Target: a bacterial SnoaL-like domain-containing protein.

Target sequence: MIGALVAKKALADSFDALNRHDLPRFMAAWRDDGVFIYPGEIPESGTFQGKSAVEGWFRRFFEQFPTIQFDVRDICVRNIFDVAGNNVVAVHWNIQLTNREGRVGQNSGVTVVSIARGKVLLVKDFIFDLGGNFRRNWSAP

Starting nanobody, numbered sequentially along the chain: QVQLQESGGGLVQAGGSLRLSCAVSGITVSTSHLYWYRQAPGKQRELVAIINMSGYTYYADSAKGRFTISRDNTKNTVYLQMDNLKPEDTAVYYCNALIKSDRYWGQGTQVTVSS

Folding the sequences together gives this model.
Amino acid sequence: MIGALVAKKALADSFDALNRHDLPRFMAAWRDDGVFIYPGEIPESGTFQGKSAVEGWFRRFFEQFPTIQFDVRDICVRNIFDVAGNNVVAVHWNIQLTNREGRVGQNSGVTVVSIARGKVLLVKDFIFDLGGNFRRNWSAP
Amino acid sequence: QVQLQESGGGLVQAGGSLRLSCAVSGITVSTSHLYWYRQAPGKQRELVAIINMSGYTYYADSAKGRFTISRDNTKNTVYLQMDNLKPEDTAVYYCNALIKSDRYWGQGTQVTVSS
């Protein structure tokens, strides 16, 4: 069963894992065929198919940002009565980052998570500011 | 409510050592990302060292091998051990903490390295 309380707890735990740079715990929730979609026009943007590719992306994310601090604002669950483990969850967040060059960055966004049989199948990030500060945080040309 | 107070700065000869302290109140260092920054006269503030909430450390190139960041969770204090100091290390050193989405700065402590 993936009810609303269980889904909210699971997503909050996943964002806590990101804040702690705990890659094994974060990846444990993913299906082998999971897909991650990251927005923008930088080398790190795009679609990353399969758990191995997703793990590679988040390893790069941890390398670029010595500190990552998500502040989860809202967690919205499509089906509060789900019992099959198939759901969609939208997570509204703010973030502060410090990149490897010492730049402090701030942003906000929504992450939409599709869950299939209790595990993460698809994650799509919608990021509020994809402009120059976003690019500089990633050290993009 | 949240306060960061640096201490331990001063005048030291090149090749010497100093240990900076940052006493933290109002928040817990063990659940924070903690930083040392420095700013020399006429220059932009630059990162020196990070100890993230999980205890991993990161150093700017100018600090690697000479400086060590640490924390003492029982004293709620962050340290910067600075060894083999050089005149170019002369700056005001600032402690900084990030907890959730809130960032806090100390007042700074002056470090002066004479040749």
């Amino acid at each position: 069963m993936i009810g609303a309380l269980v889904a909210k707890k699971a997503l909050a735990d996943s964002f806590d894992a990101l804040n702690r740079h705990d890659l094994p715990r974060f990846m444990a929730a993913w299906r082998d065929d999971g897909v991650f979609i990251y927005p923008g026009e930088i080398p790190e943007s795009g679609t990353f198919q399969g758990k191995s590719a997703v793990e590679g992306w988040f390893r790069r994310f941890f390398e670029q940002f010595p500190t990552i601090q998500f502040d989860v604002r809202d967690i919205c669950v499509r089906n509060i009565f789900d019992v099959a483990g198939n759901n969609v969850v939208a997570v509204h967040w703010n973030i502060q980052l410090t990149n490897r060059e010492g730049r402090v960055g701030q942003n906000s966004g929504v992450t939409v998570v599709s869950i299939a049989r209790g595990k993460v199948l698809l994650v799509k990030d919608f990021i509020f500011d994809l402009g120059g500060n976003f690019r500089r945080n990633w050290s993009a040309p | 409510q949240v306060q960061l107070q640096e201490s331990g700065g001063g005048l030291v000869q090149a090749g010497g050592s100093l240990r900076l302290s940052c006493a933290v109140s109002g928040i817990t260092v063990s659940t924070s990302h903690l930083y040392w920054y420095r700013q020399a006269p006429g220059k932009q503030r630059e990162l020196v060292a990070i100890i993230n909430m999980s205890g991993y450390t990161y150093y700017a190139d100018s600090a690697k091998g000479r400086f060590t960041i640490s924390r003492d969770n029982t004293k709620n204090t962050v340290y910067l051990q600075m060894d083999n100091l050089k005149p170019e290390d002369t700056a005001v050193y600032y402690c900084n903490a990030l907890i959730k989405s809130d960032r806090y700065w100390g007042q700074g402590t002056q470090v002066t390295v004479s040749s």

All structures and binding effects described here are predicted by computation, and none is an experimental measurement.

## Step 1: position 53

What does Met53Tyr do in the nanobody's CDR2?

Prediction: The mutation is computed to be unfavorable. Met53 lies against Asn19 and Arg20 in a target helix, whereas the tyrosine variant cannot be placed reliably on the target. A rigid ring may fit this surface less easily than an aliphatic side chain. The starting design remains the baseline.

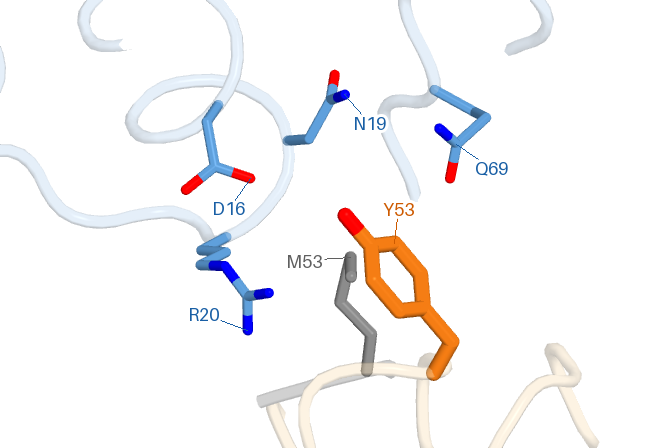
Met53Tyr near target Asp16, Asn19, Arg20 and Gln69, with the old side chain in gray, the new one in orange and target residues in blue. Each close-up shows one of several predicted models, with close polar atoms joined by dashes; the text goes by what most predictions agree on, which may be fewer bonds.

## Step 2: position 98

How does Leu98Tyr in CDR3 affect the design?

Prediction: This change is predicted to be harmful and is dropped. Leu98 rests on Gln96 in a target strand. With tyrosine the binding arrangement becomes uncertain, so its contacts cannot be read, but the longer side chain may need more room than the site offers.

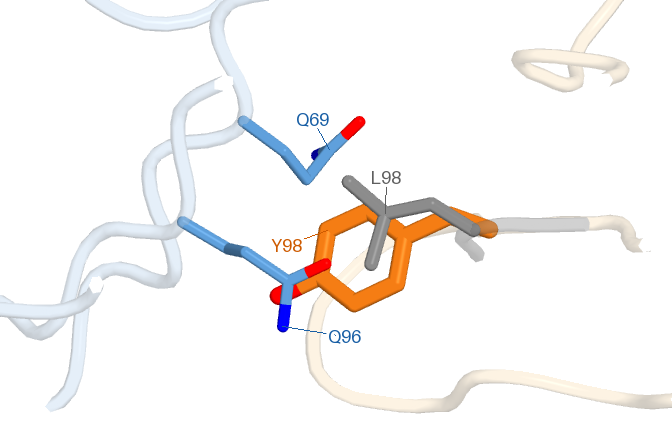
Leu98Tyr with target Gln69 and Gln96.

## Step 3: position 100

What follows from Lys100Arg, also in CDR3?

Prediction: The swap is predicted to be harmless but brings no gain, so the baseline keeps lysine. Both side chains only graze target Gln69. Exchanging one long, positively charged residue for another probably matters little at the edge of the interface.

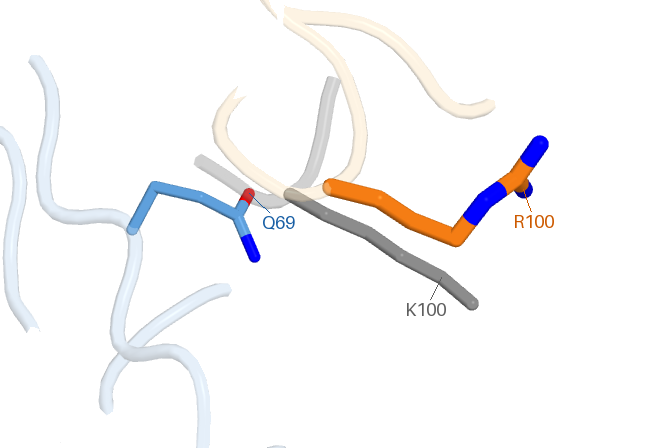
Lys100Arg with target Gln69.

## Step 4: position 33

What is the effect of His33Gln in CDR1?

Prediction: The effect is computed to be unfavorable, and histidine stays. His33 sits against target Thr67 and Gln69, hydrogen bonding to Gln69 and to the backbone of Ile68. The glutamine variant has no dependable modelled placement. Glutamine can also donate and accept hydrogen bonds, but it may lack the flat, rigid shape needed to combine them with packing on this strand.

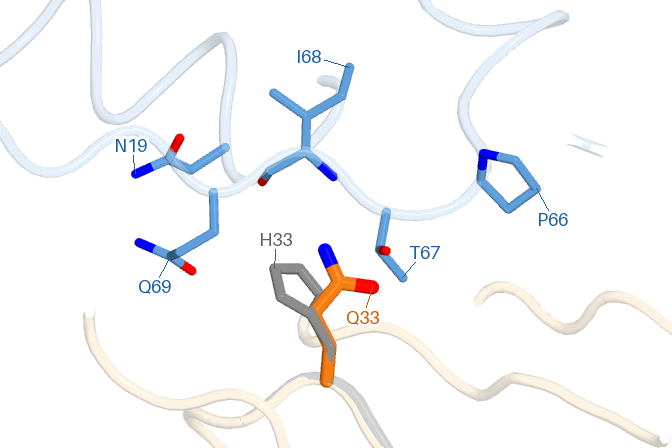
His33Gln, laid onto the earlier design's pose, with target Asn19, Pro66, Thr67, Ile68 and Gln69.

## Step 5: position 54

How does the design respond to Ser54Asn in CDR2?

Prediction: Asparagine is predicted to be harmful and is not kept. Ser54 hydrogen bonds to the backbone of target Arg20, and after the mutation it is unclear how the nanobody sits. Asparagine is polar too, but its larger amide may be hard to accommodate so close to the target's main chain.

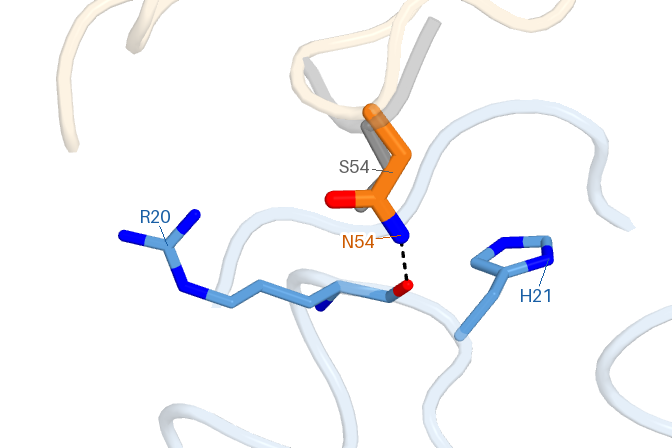
Ser54Asn with target Arg20 and His21.

## Step 6: position 54

What about Ser54Gly at the same site?

Prediction: Glycine is computed to be strongly favorable, and this design becomes the baseline. The serine's hydrogen bond to the backbone of target Arg20 disappears, leaving only a glancing contact, while nanobody Asn52 gains a hydrogen bond to target His21. Glycine has no side chain and allows backbone angles that other residues resist, which may let CDR2 settle better against the target. Giving up a hydrogen bond can be worthwhile if the surrounding loop benefits.

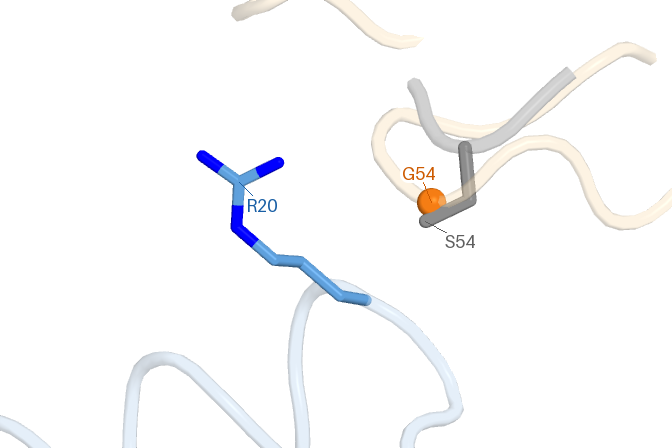
Ser54Gly with target Arg20.

## Step 7: position 58

On the baseline carrying Gly54, what does Tyr58Arg in CDR2 do?

Prediction: It is computed to be unfavorable, so tyrosine is retained. Tyr58 leans on Pro66 and Arg100 in the target's loops and hydrogen bonds to the Arg100 backbone. Arginine keeps only the Pro66 contact. An aromatic ring is a good partner for proline and arginine, whereas a new positive charge may be repelled by target Arg100.

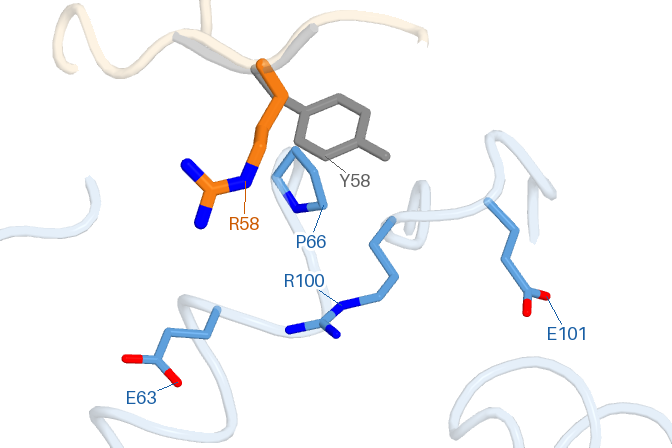
Tyr58Arg with target Glu63, Pro66, Arg100 and Glu101.

## Step 8: position 50

How does Ile50His in CDR2 fare?

Prediction: The mutation is predicted to be harmful and is set aside. Ile50 nestles against target Pro66 and Thr98, while histidine hydrogen bonds to the Pro66 backbone and touches Thr67.

Its neighbors change as well. Nanobody Tyr35 stops packing against target Thr67 and Thr98. Nanobody Asn52 trades its bond to the Pro66 backbone for bonds to the backbones of target Asn19 and Arg20, and also rests against Arg20. The new polar contacts apparently do not make up for the disturbed fit around the isoleucine's site.

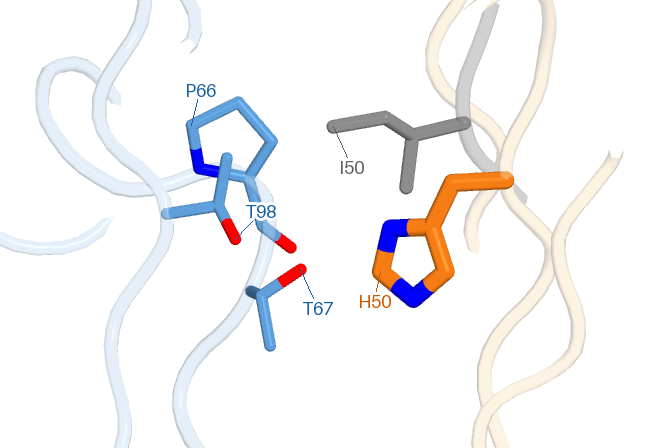
Ile50His with target Pro66, Thr67 and Thr98.

## Step 9: position 35

What happens with Tyr35Phe in CDR1?

Prediction: The result is computed to be unfavorable, leaving the baseline as it is. Both rings lie against target Thr67 and Thr98, but phenylalanine lacks the hydroxyl that hydrogen bonds to Thr67. Nanobody Ile50 picks up a contact with Thr67, seemingly too little to compensate. This suggests that the threonine needs a polar partner here.

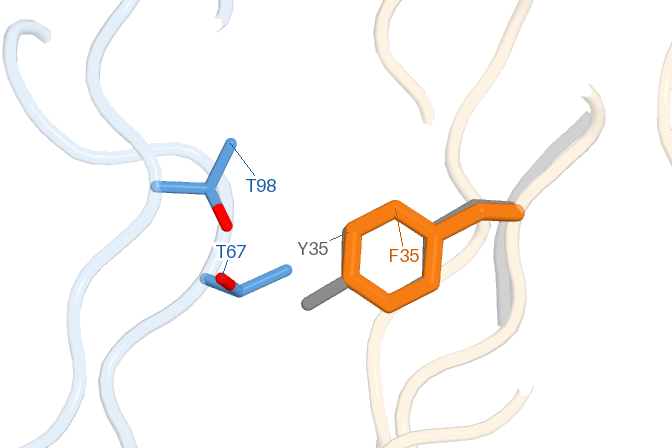
Tyr35Phe with target Thr67 and Thr98.

## Step 10: position 101

What does Ser101Gly do in CDR3?

Prediction: It is predicted to be very harmful, and serine stays. In the baseline, Ser101 only brushes target Asp71 and Gln96. Glycine forms a backbone hydrogen bond to Gln96, while nanobody Asn52 loses its bond to target His21. These contacts do not readily explain so large an effect. One possibility is that glycine makes CDR3 too flexible.

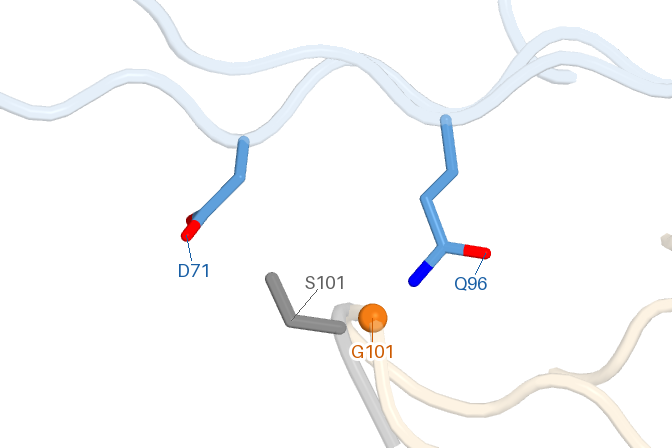
Ser101Gly with target Asp71 and Gln96.

## Step 11: position 54

How does Gly54Phe in CDR2 compare with the baseline?

Prediction: Phenylalanine is computed to be strongly unfavorable, so glycine remains. Gly54 just skims target Arg20, and the phenylalanine variant yields no trustworthy arrangement of the complex. Taken with serine and asparagine, this suggests that the loop needs the small size or backbone freedom of glycine. A light contact does not necessarily mean there is space to fill.

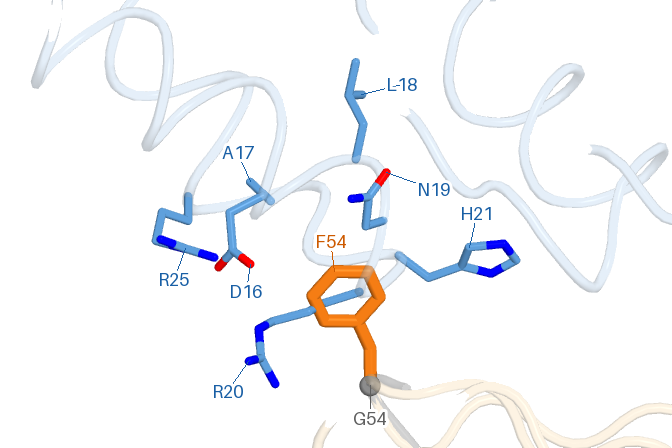
Gly54Phe, laid onto the earlier design's pose, with target Asp16, Ala17, Leu18, Asn19, Arg20, His21 and Arg25.

## Step 12: position 101

What is the outcome of Ser101Asp in CDR3?

Prediction: Aspartate is predicted to be very harmful and is discarded. Serine lies lightly against target Asp71 and Gln96, but with aspartate the nanobody's placement is unresolved. Repulsion between the new negative charge and Asp71 is a plausible cause, though no reliable structure supports it.

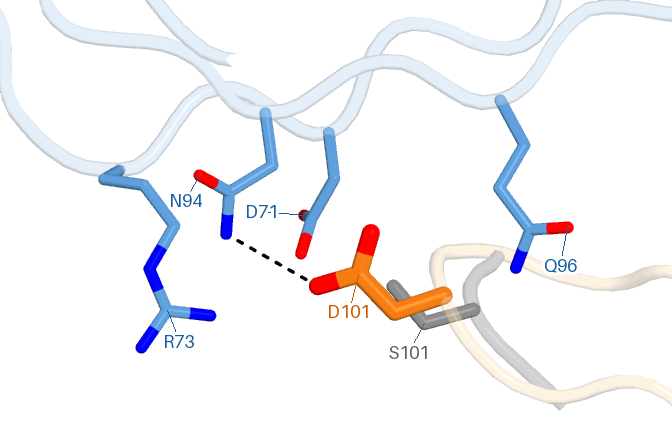
Ser101Asp with target Asp71, Arg73, Asn94 and Gln96.

## Step 13: position 33

What comes of His33Thr in CDR1?

Prediction: This mutation is computed to be strongly unfavorable, and the baseline keeps His33. The histidine packs against target Thr67 and Gln69 and bonds to Gln69 and the Ile68 backbone, while the threonine variant has no well-defined position on the target. Threonine is probably too short to span those partners. With glutamine also faring worse, polarity alone appears insufficient here.

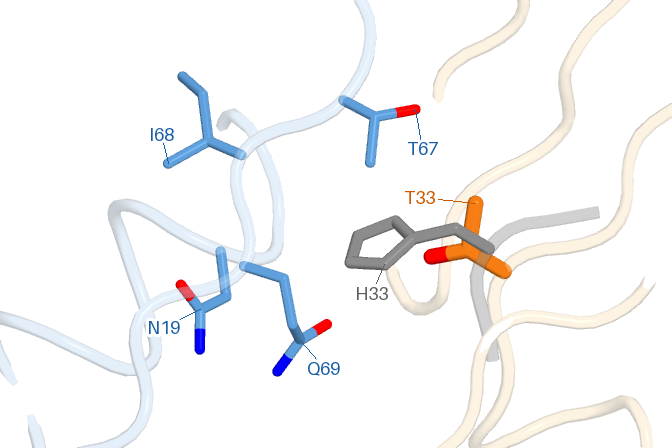
His33Thr with target Asn19, Thr67, Ile68 and Gln69.

## Step 14: position 98

How does Leu98His in CDR3 change things?

Prediction: Histidine is predicted to be helpful and joins Gly54 in the new baseline. Leucine and histidine both rest on target Gln69 and Gln96, so the contacts alone do not account for the gain. A compact polar ring may suit the glutamine amides better than leucine's hydrocarbon does, without needing as much room as tyrosine.

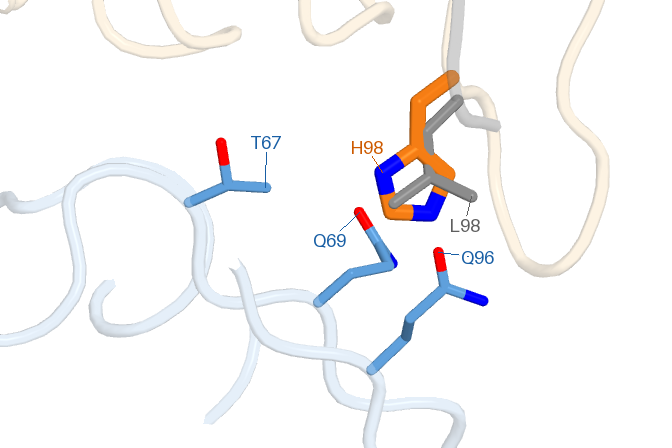
Leu98His with target Thr67, Gln69 and Gln96.

## Step 15: position 35

With Gly54 and His98 in place, what does Tyr35His do in CDR1?

Prediction: The change is computed to be favorable and is carried into the baseline. Here Tyr35 packs against and hydrogen bonds to both target Thr67 and Thr98. Histidine keeps only the bond to Thr67, and nanobody Ser101 gains a backbone hydrogen bond to target Gln96. The smaller ring may let CDR3 sit better while still giving Thr67 the polar partner that phenylalanine cannot provide.

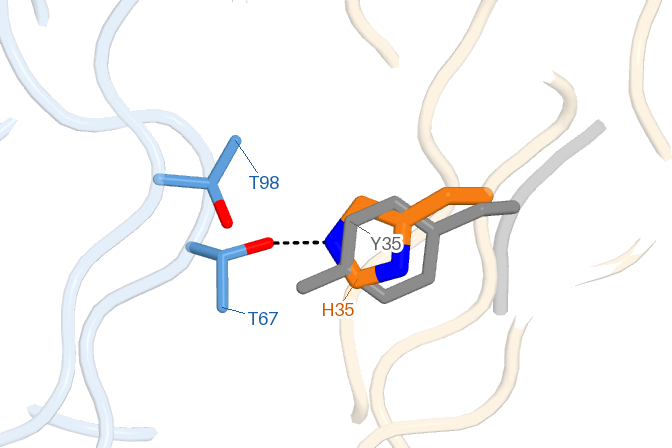
Tyr35His with target Thr67 and Thr98.

## Step 16: position 53

What difference does Met53Leu make in CDR2?

Prediction: Leucine is computed to be roughly neutral, so methionine is kept. Met53 touches target Asn19 and Arg20, while leucine touches only Arg20. Nonpolar contact with the arginine may be enough, and both aliphatic residues seem to fit where tyrosine does not.

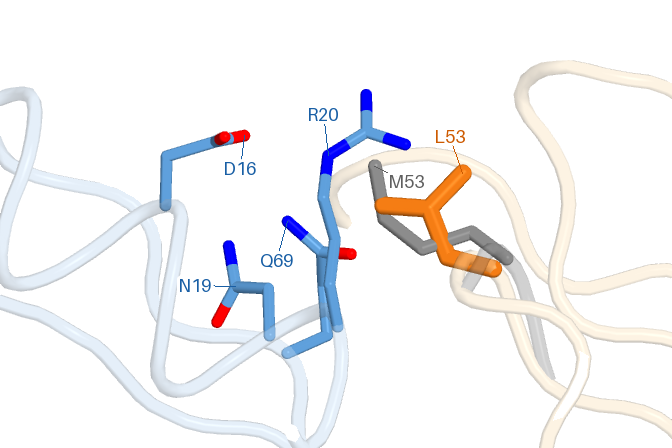
Met53Leu with target Asp16, Asn19, Arg20 and Gln69.

## Step 17: position 101

What results from Ser101Thr in CDR3?

Prediction: Threonine is predicted to be harmless, with no advantage, and the baseline retains serine. Both residues hydrogen bond through their backbone to target Gln96. Since glycine makes that bond too yet fares much worse, as does aspartate, the position seems to prefer a small, uncharged hydroxyl side chain.

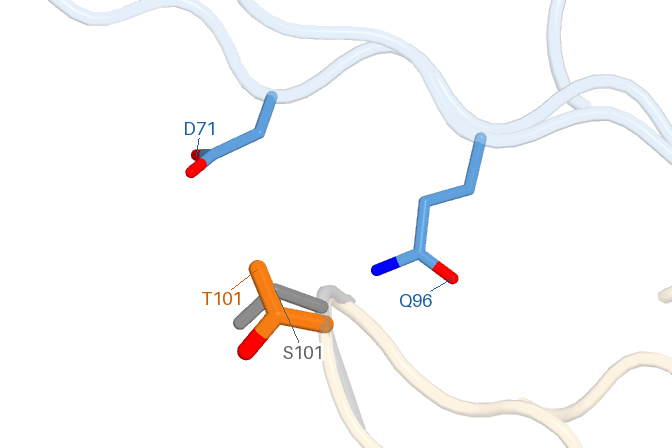
Ser101Thr with target Asp71 and Gln96.

## The resulting design

The best design carries Tyr35His + Ser54Gly + Leu98His. It is predicted to be a large improvement on the start, and its interface is modelled with confidence.

Final sequence: QVQLQESGGGLVQAGGSLRLSCAVSGITVSTSHLHWYRQAPGKQRELVAIINMGGYTYYADSAKGRFTISRDNTKNTVYLQMDNLKPEDTAVYYCNAHIKSDRYWGQGTQVTVSS

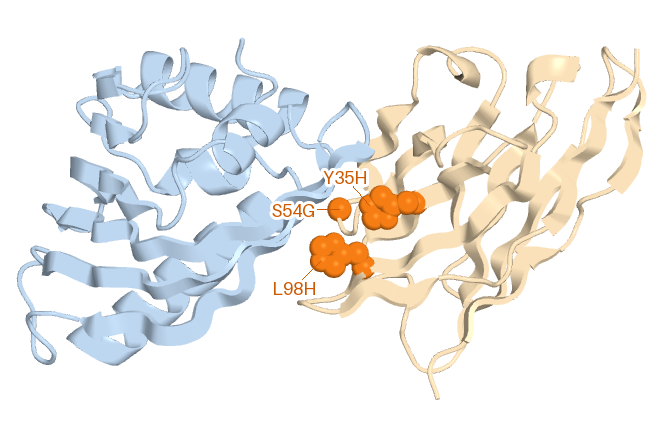
The whole final complex, with the target in pale blue, the nanobody in pale orange and the side chains that differ from the start as orange spheres.

## What this target wants from a binder

Along the target's strands, the predictions favor compact polar rings. Nanobody His33 engages target Thr67, Ile68 and Gln69, His35 hydrogen bonds to Thr67, and His98 lies against Gln69 and Gln96. Serine or threonine suits nanobody position 101, whose backbone bonds to target Gln96.

Around target Pro66, they favor nonpolar Ile50 and aromatic Tyr58, which also reaches target Arg100. Beside target Arg20, they favor methionine or leucine at nanobody position 53 and glycine at 54, the source of the largest computed gain. Lysine and arginine serve equally at nanobody position 100.

Other modelled contacts come from nanobody residues that are never mutated, so their preferences are untested. Leu47 meets target Gly102, Asn52 bonds to the Pro66 backbone, Tyr56 rests on His21 and Pro66, and Arg103 engages Gln96 and Val104.

The predictions argue against large aromatic residues at nanobody positions 53, 54 and 98, asparagine at 54, glutamine or threonine at 33, and a ring unable to hydrogen bond at 35. They also disfavor histidine at 50, arginine at 58, and glycine or aspartate at 101. Overall, they appear to reward side chains of the right size and polarity more than added bulk or extra contacts.